Designing a small helical binder for a DUF465 protein

The surface covered here is a mostly helical stretch of a DUF465 domain-containing protein from Methylobacteriaceae, where glutamates and arginines mingle with hydrophobic side chains. A 71-residue minibinder lies against it with two helices. All structures and binding effects below are computed, and none has been checked by experiment.

Target sequence: MRTVSNEPHAGPLGTADPEEAAFLALHAEREEIERSLALAQVRQRFGQDDEEIERARAEERELLLSLDRLMTRIRAAEYKRQPGARRW

Starting binder: MKKLTKKQLKDFRKEFENKVDYYINYYENNPDEISEIYVRSAFETLIDMLEYILKQLIKDLKEELKKKKKQ

Computed backbone of the complex, before any changes:
């Protein structure tokens, strides 16, 4: 079953630019990691047994490492996109 | 194995409300294409949190019903 449709804007907002699309994809990946992180934190706080809690704690550690690496990529992409530096 | 207590449910509600406030503040400060992605992720995240708690409550209720049938 498909998840909720991500109805992309295809109109005049002009997201056909490959550089912009790649930057938005990096942020979509970030939000997915943050979603998984939030759930891991809920499992840690409200989990029913110690094994679940420890698995969630381990998952949180892995997600934080992944997020750190992704944020490095995002910062690099932001530097290349600096519109003020490249007005024209 | 632990059952969810009333205190834990109160704490969850507070955490859920804090998460909603975080997303509202983020959206208000970033009304653009990145915010569109973030709004979708926010709904997914909030649903995941609720689903987890609901599954735990249903499990707790099923265990209570099994005990009453045994009596």

Every substitution is in the binder. Each design is made from and compared with the baseline, the best design up to that point.

1. What's the verdict on glutamate 44 to isoleucine? Neutral, with predicted binding about the same. Glu44, on the second helix, forms a salt bridge with target Arg35, whereas isoleucine only rests against it. The bridge from binder Asp48 to that arginine also goes, perhaps offset by new contacts elsewhere. The baseline stays.

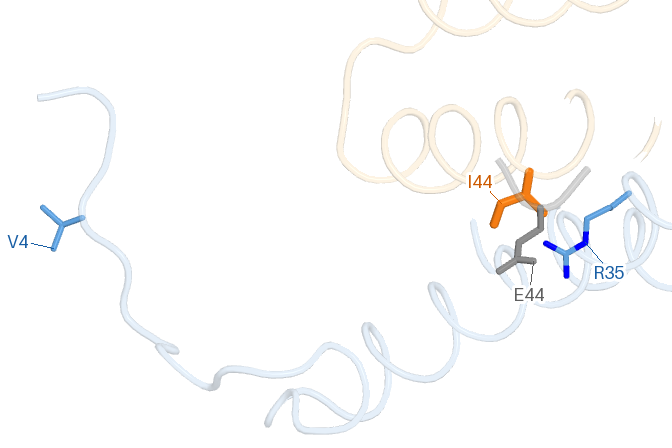
Glutamate 44 to isoleucine near target Val4 and Arg35, with the old side chain gray, the new one orange and target residues blue. Here and below, any dashes link polar atoms that lie close in one sampled model; the description keeps to bonds found in a majority of the models.

2. True or false: isoleucine 37 to tyrosine, with methionine 49 to serine, strengthens binding? False; predicted binding gets weaker. Ile37 lies against target Leu24, Ala28 and Glu31, but tyrosine keeps only Glu31. Little Ser49 hardly reaches target Val42, which methionine covers, and the binder shifts. Lost hydrophobic packing at either site could be responsible, and neither substitution is kept.

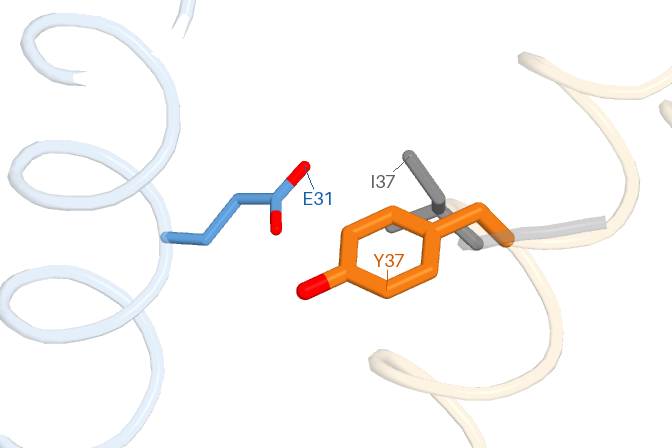
Isoleucine 37 to tyrosine beside target Glu31, with the old binder overlaid on the new pose.

3. Can glutamate 33 to glutamine be regarded as beneficial? No, it is predicted to be inconsequential. Glutamine removes a negative charge near target Glu20, but loses touch with target Leu24, while binder Ile34 and Ile37 give up some packing. These effects may cancel, and Glu33 remains.

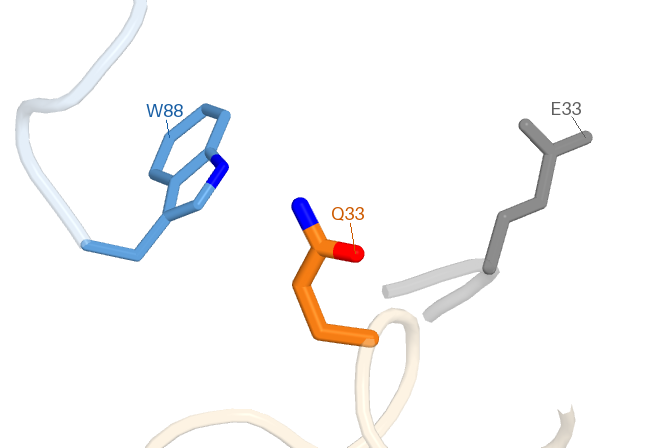
Glutamate 33 to glutamine with target Trp88, the old binder overlaid on the new pose.

4. Do leucine 4 to asparagine, aspartate 11 to glutamate, glutamate 15 to lysine and glutamate 33 to glutamine leave affinity intact? No, predicted affinity drops sharply, and the model cannot place the binder reliably. In the baseline, Asp11 touches target Phe46, Leu4 grazes it and Glu15 pairs with target Arg45. Lysine facing that arginine is a plausible culprit, though only Gln33 has been tried alone. The set is discarded.

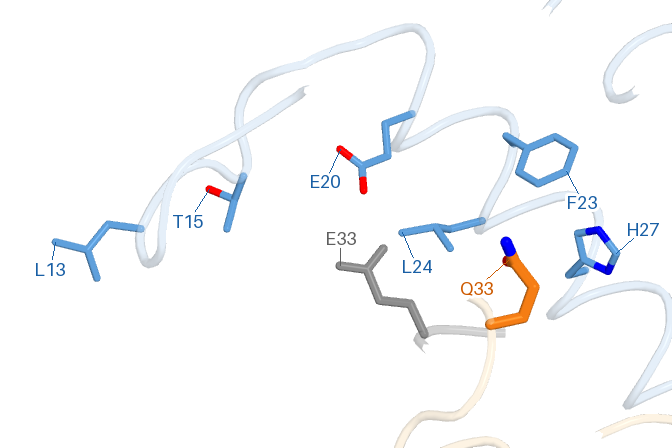
Glutamate 33 to glutamine among target residues including Glu20, Phe23, Leu24 and His27.

5. What's the verdict on lysine 59 to tyrosine? Neutral; modeled binding is essentially unchanged. Tyrosine still leans on target Gln48 but lacks lysine's hydrogen bond to it, suggesting that this bond matters little. The baseline keeps Lys59.

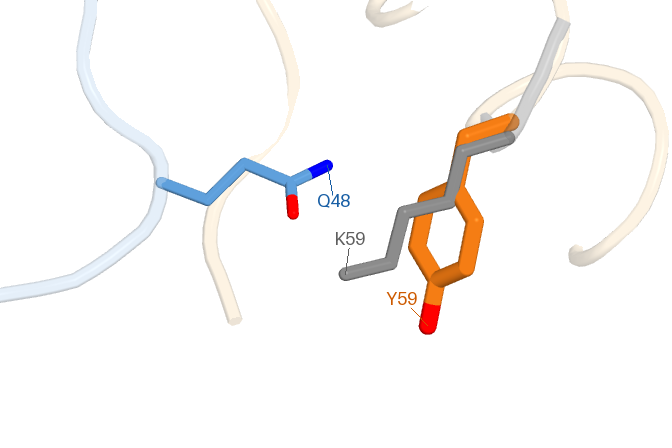
Lysine 59 to tyrosine next to target Gln48.

6. True or false: leucine 4 to methionine, with tyrosine 52 to glutamate, strengthens binding? False; binding is expected to weaken. Binder Tyr52 spreads across target Leu39, Val42, Arg43 and Phe46 and hydrogen-bonds to the target's Glu52. Its replacement gains a salt bridge to Arg43, but abandons Leu39 and Phe46 and brings a like charge near that target glutamate. This probably outweighs the closer contact of Met4 with target Phe46, and both are dropped.

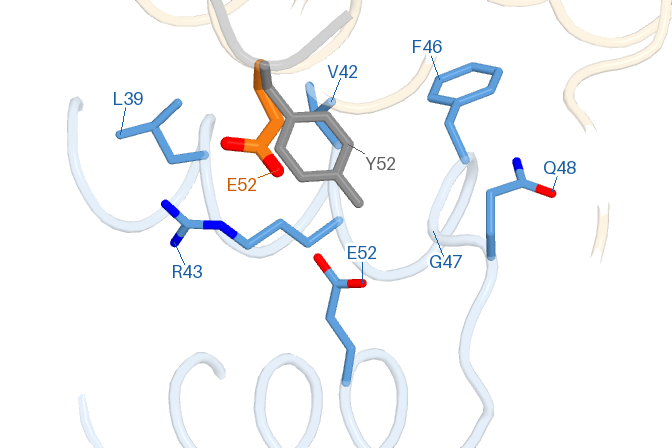
Tyrosine 52 to glutamate amid target Leu39, Val42, Arg43, Phe46 and Glu52.

7. Can phenylalanine 12 to valine be regarded as beneficial? No, it is predicted to be severely detrimental, leaving no dependable pose. Phe12, on the first helix, sits against target Phe46. Valine is hydrophobic too, but shorter and without a ring, so it probably cannot fill the same space. Phe12 stays.

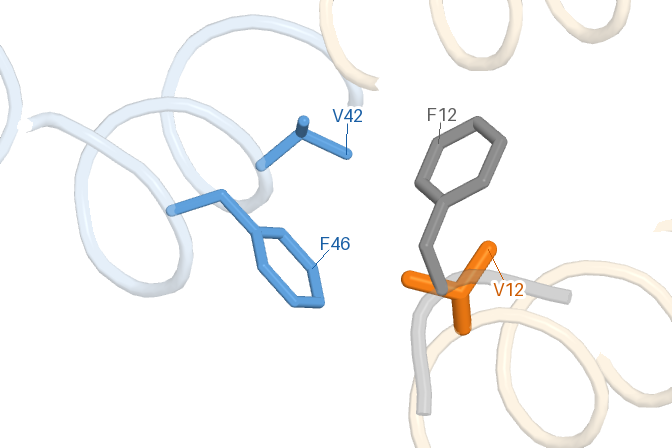
Phenylalanine 12 to valine near target Val42 and Phe46.

8. Does glutamate 44 to leucine leave affinity where it was? No, predicted affinity increases. Like isoleucine in design 1, leucine gives up the salt bridge and rests against target Arg35, but this time binder Asp48 keeps its own bridge. Leucine also suits a helix better than isoleucine, which branches close to the backbone, and that may contribute. This becomes the baseline.

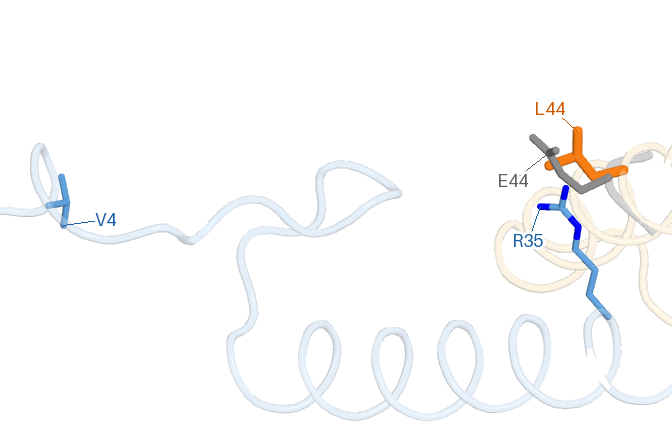
Glutamate 44 to leucine near target Val4 and Arg35.

9. What's the verdict on tyrosine 26 to lysine, with glutamine 56 to asparagine? Favorable: predicted binding improves. Tyr26, on the first helix, has no lasting target contact, whereas lysine forms salt bridges with target Glu31 and Glu34 despite nearby Arg30. The shorter Asn56 still touches target Gln48 but moves its hydrogen bond to the backbone of Phe46. Binder Tyr22 also gains a hydrogen bond to target Glu34. Either substitution could be helping, and both carry forward.

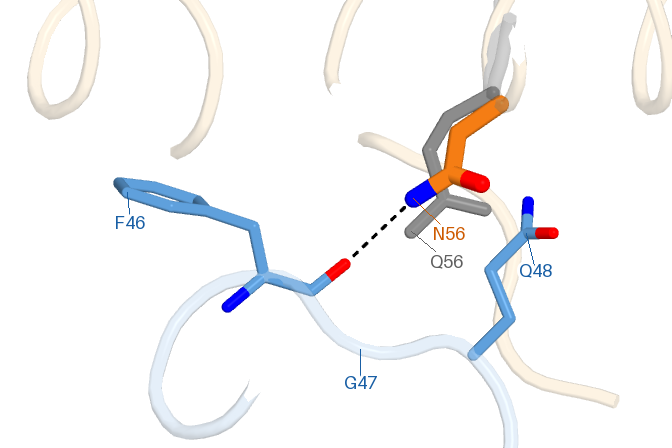
Glutamine 56 to asparagine beside target Phe46, Gly47 and Gln48.

10. True or false: phenylalanine 12 to asparagine, with isoleucine 34 to serine, strengthens binding? False; predicted binding is far weaker, with no trustworthy placement. Smaller polar side chains replace the hydrophobic ones that meet target Phe46 and His27, respectively. Given design 7, losing Phe12 may be enough to explain it. The baseline holds.

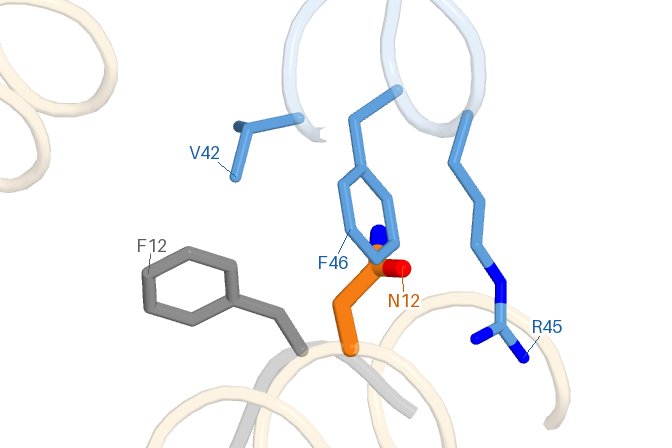
Phenylalanine 12 to asparagine near target Val42, Arg45 and Phe46, overlaid on the baseline pose.

11. Can phenylalanine 16 to leucine be regarded as beneficial? No, it makes little predicted difference. Neither side chain stays in contact with the target, which may be why this first-helix ring is replaceable while Phe12 is so sensitive. The substitution is not adopted.

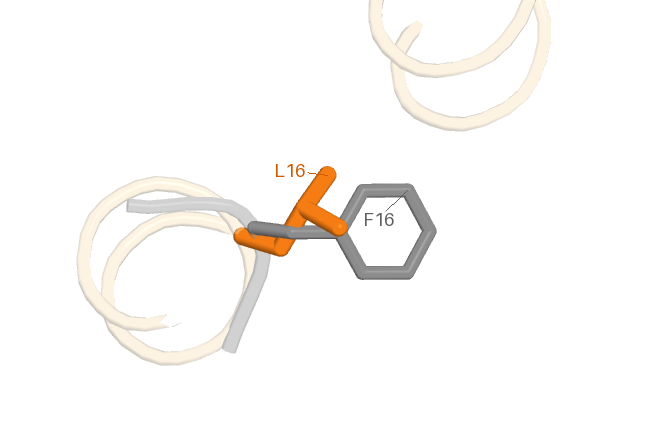
Phenylalanine 16 to leucine, with no target residue close enough to draw.

12. Do glutamine 8 to tyrosine, glutamate 33 to tyrosine, aspartate 48 to glutamate and methionine 49 to phenylalanine leave affinity intact? No, predicted affinity falls steeply, and the pose becomes uncertain. The original residues meet target Phe46, Leu24, Arg35 and Val42, respectively. Every replacement is larger, so crowding is possible, but no single one can be blamed. None is kept.

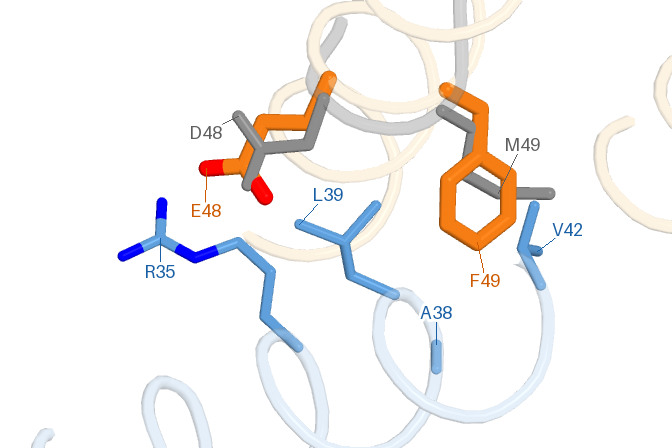
Methionine 49 to phenylalanine and aspartate 48 to glutamate near target Arg35, Ala38, Leu39 and Val42.

13. What's the verdict on glutamate 33 to threonine, with leucine 44 to isoleucine? Unfavorable, with weaker predicted binding. Thr33 only brushes target Glu20 and Leu24. Ile44 still meets target Arg35, but the salt bridges from binder Asp48 to Arg35 and binder Arg40 to target Glu32 disappear. Asp48 loses its bridge in design 1 too, which casts suspicion on isoleucine without clearing threonine. The baseline stands.

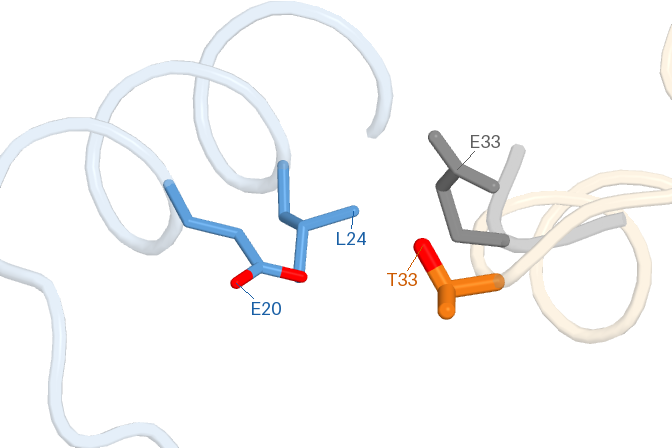
Glutamate 33 to threonine near target Glu20 and Leu24.

14. True or false: methionine 1 to glutamine, lysine 2 to arginine, glutamate 15 to aspartate and tyrosine 38 to isoleucine together strengthen binding? True, predicted binding improves. Arg2, in the opening loop, retains backbone hydrogen bonds with target Gln48 and adds a salt bridge to target Asp50. Gln1, like methionine, scarcely touches Gln48, and Asp15 preserves the pairing with target Arg45. Ile38 gives up tyrosine's contact with target Arg30 and most of that with Glu31, while binder Ser41 gains a hydrogen bond to Glu31. The new bonds are plausible contributors, though no substitution is isolated. All four enter the baseline.

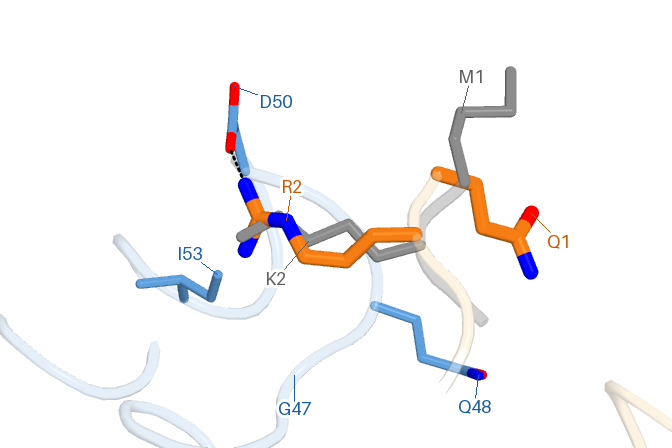
Lysine 2 to arginine and methionine 1 to glutamine beside target Gly47, Gln48, Asp50 and Ile53.

15. Can aspartate 11 to glutamate, tyrosine 22 to phenylalanine, aspartate 48 to lysine and methionine 49 to leucine be regarded as beneficial? No, together they are predicted to be highly detrimental, and no convincing complex emerges. Lys48 puts a positive charge where aspartate pairs with target Arg35, and Phe22 lacks the hydroxyl that bonds to target Glu34. The other two alter side chains at target Arg45, Phe46 and Val42. Charge reversal is a reasonable suspect, but remains unproven. The set is dropped.

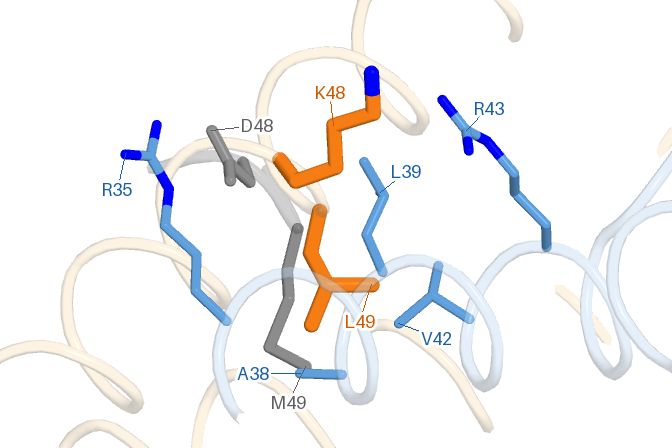
Aspartate 48 to lysine and methionine 49 to leucine near target Arg35, Leu39 and Val42, overlaid on the baseline pose.

16. Do leucine 44 to lysine and asparagine 56 to glutamine leave affinity intact? Yes, predicted affinity is about the same. Lys44 lies against target Arg35 despite their like charges, while Gln56 loses the bond to the target Phe46 backbone and only skims Gln48. The contacts do not explain this tolerance. The baseline is unchanged.

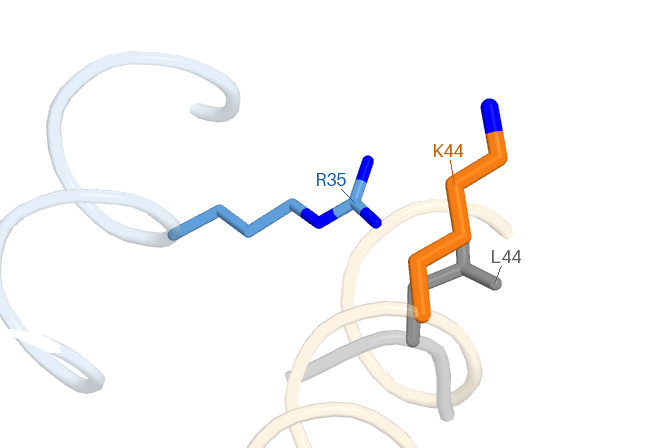
Leucine 44 to lysine beside target Arg35.

17. What's the verdict on glutamine 8 to aspartate, with glutamate 33 to serine? Neutral, with little change in expected binding. Asp8 still touches target Phe46. Ser33 sheds the charge near target Glu20 but hardly reaches Leu24, and binder Arg2 gains hydrogen bonds to the target backbone at Arg45 and Gly47. The gains and losses may balance, and neither substitution is kept.

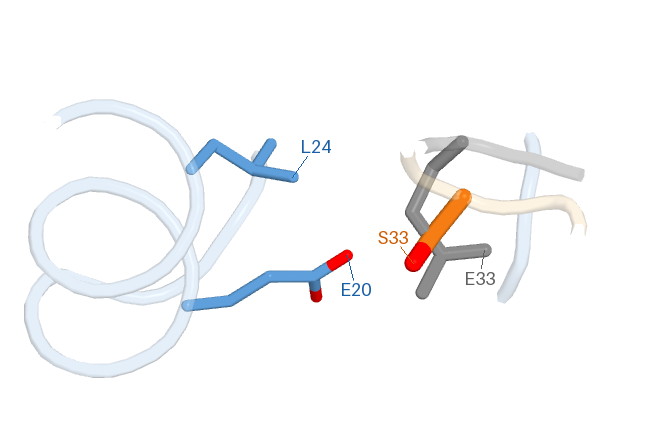
Glutamate 33 to serine near target Glu20 and Leu24.

The best overall is design 14, which includes the substitutions from designs 8 and 9. Its modeled interface is confident, and it is predicted to bind far better than the starting binder.

Final binder: QRKLTKKQLKDFRKDFENKVDYYINKYENNPDEISEIIVRSAFLTLIDMLEYILKNLIKDLKEELKKKKKQ

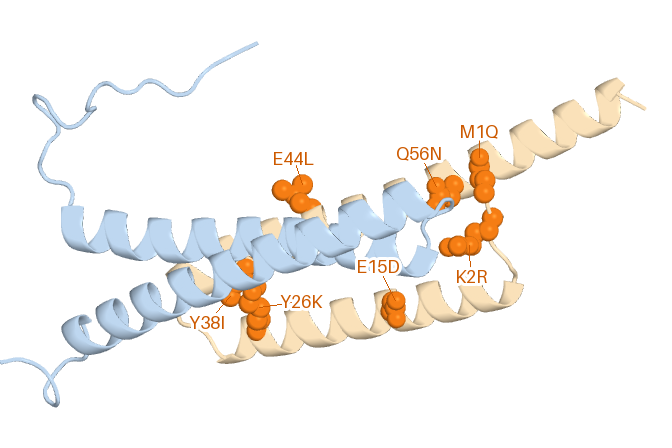
The final complex, with the target pale blue, the binder pale orange and side chains that differ from the start as orange spheres.

The predictions favor covering target Phe46 and Val42 with binder Phe12, Tyr52 and Met49, and keeping hydrophobic Ile34 and Ile37 against the target's Leu24 and His27 patch. The evidence is clearest for the ring at position 12, since the others change only in combinations. At position 44, leucine does better against target Arg35 than glutamate or isoleucine.

Around this packing, the models favor complementary charges: acidic binder residues at 11 and 15 for target Arg45 and at 48 for Arg35, lysine at 26 for Glu31 and Glu34, and arginine at 2 for Asp50. Binder positions 16 and 59 look more forgiving, and removing the charge at 33 brings no evident gain. The predictions advise against smaller residues at 12, glutamate at 52, charge reversals at 15 or 48 and enlarging several interface residues at once, although only the first warning rests on an isolated substitution.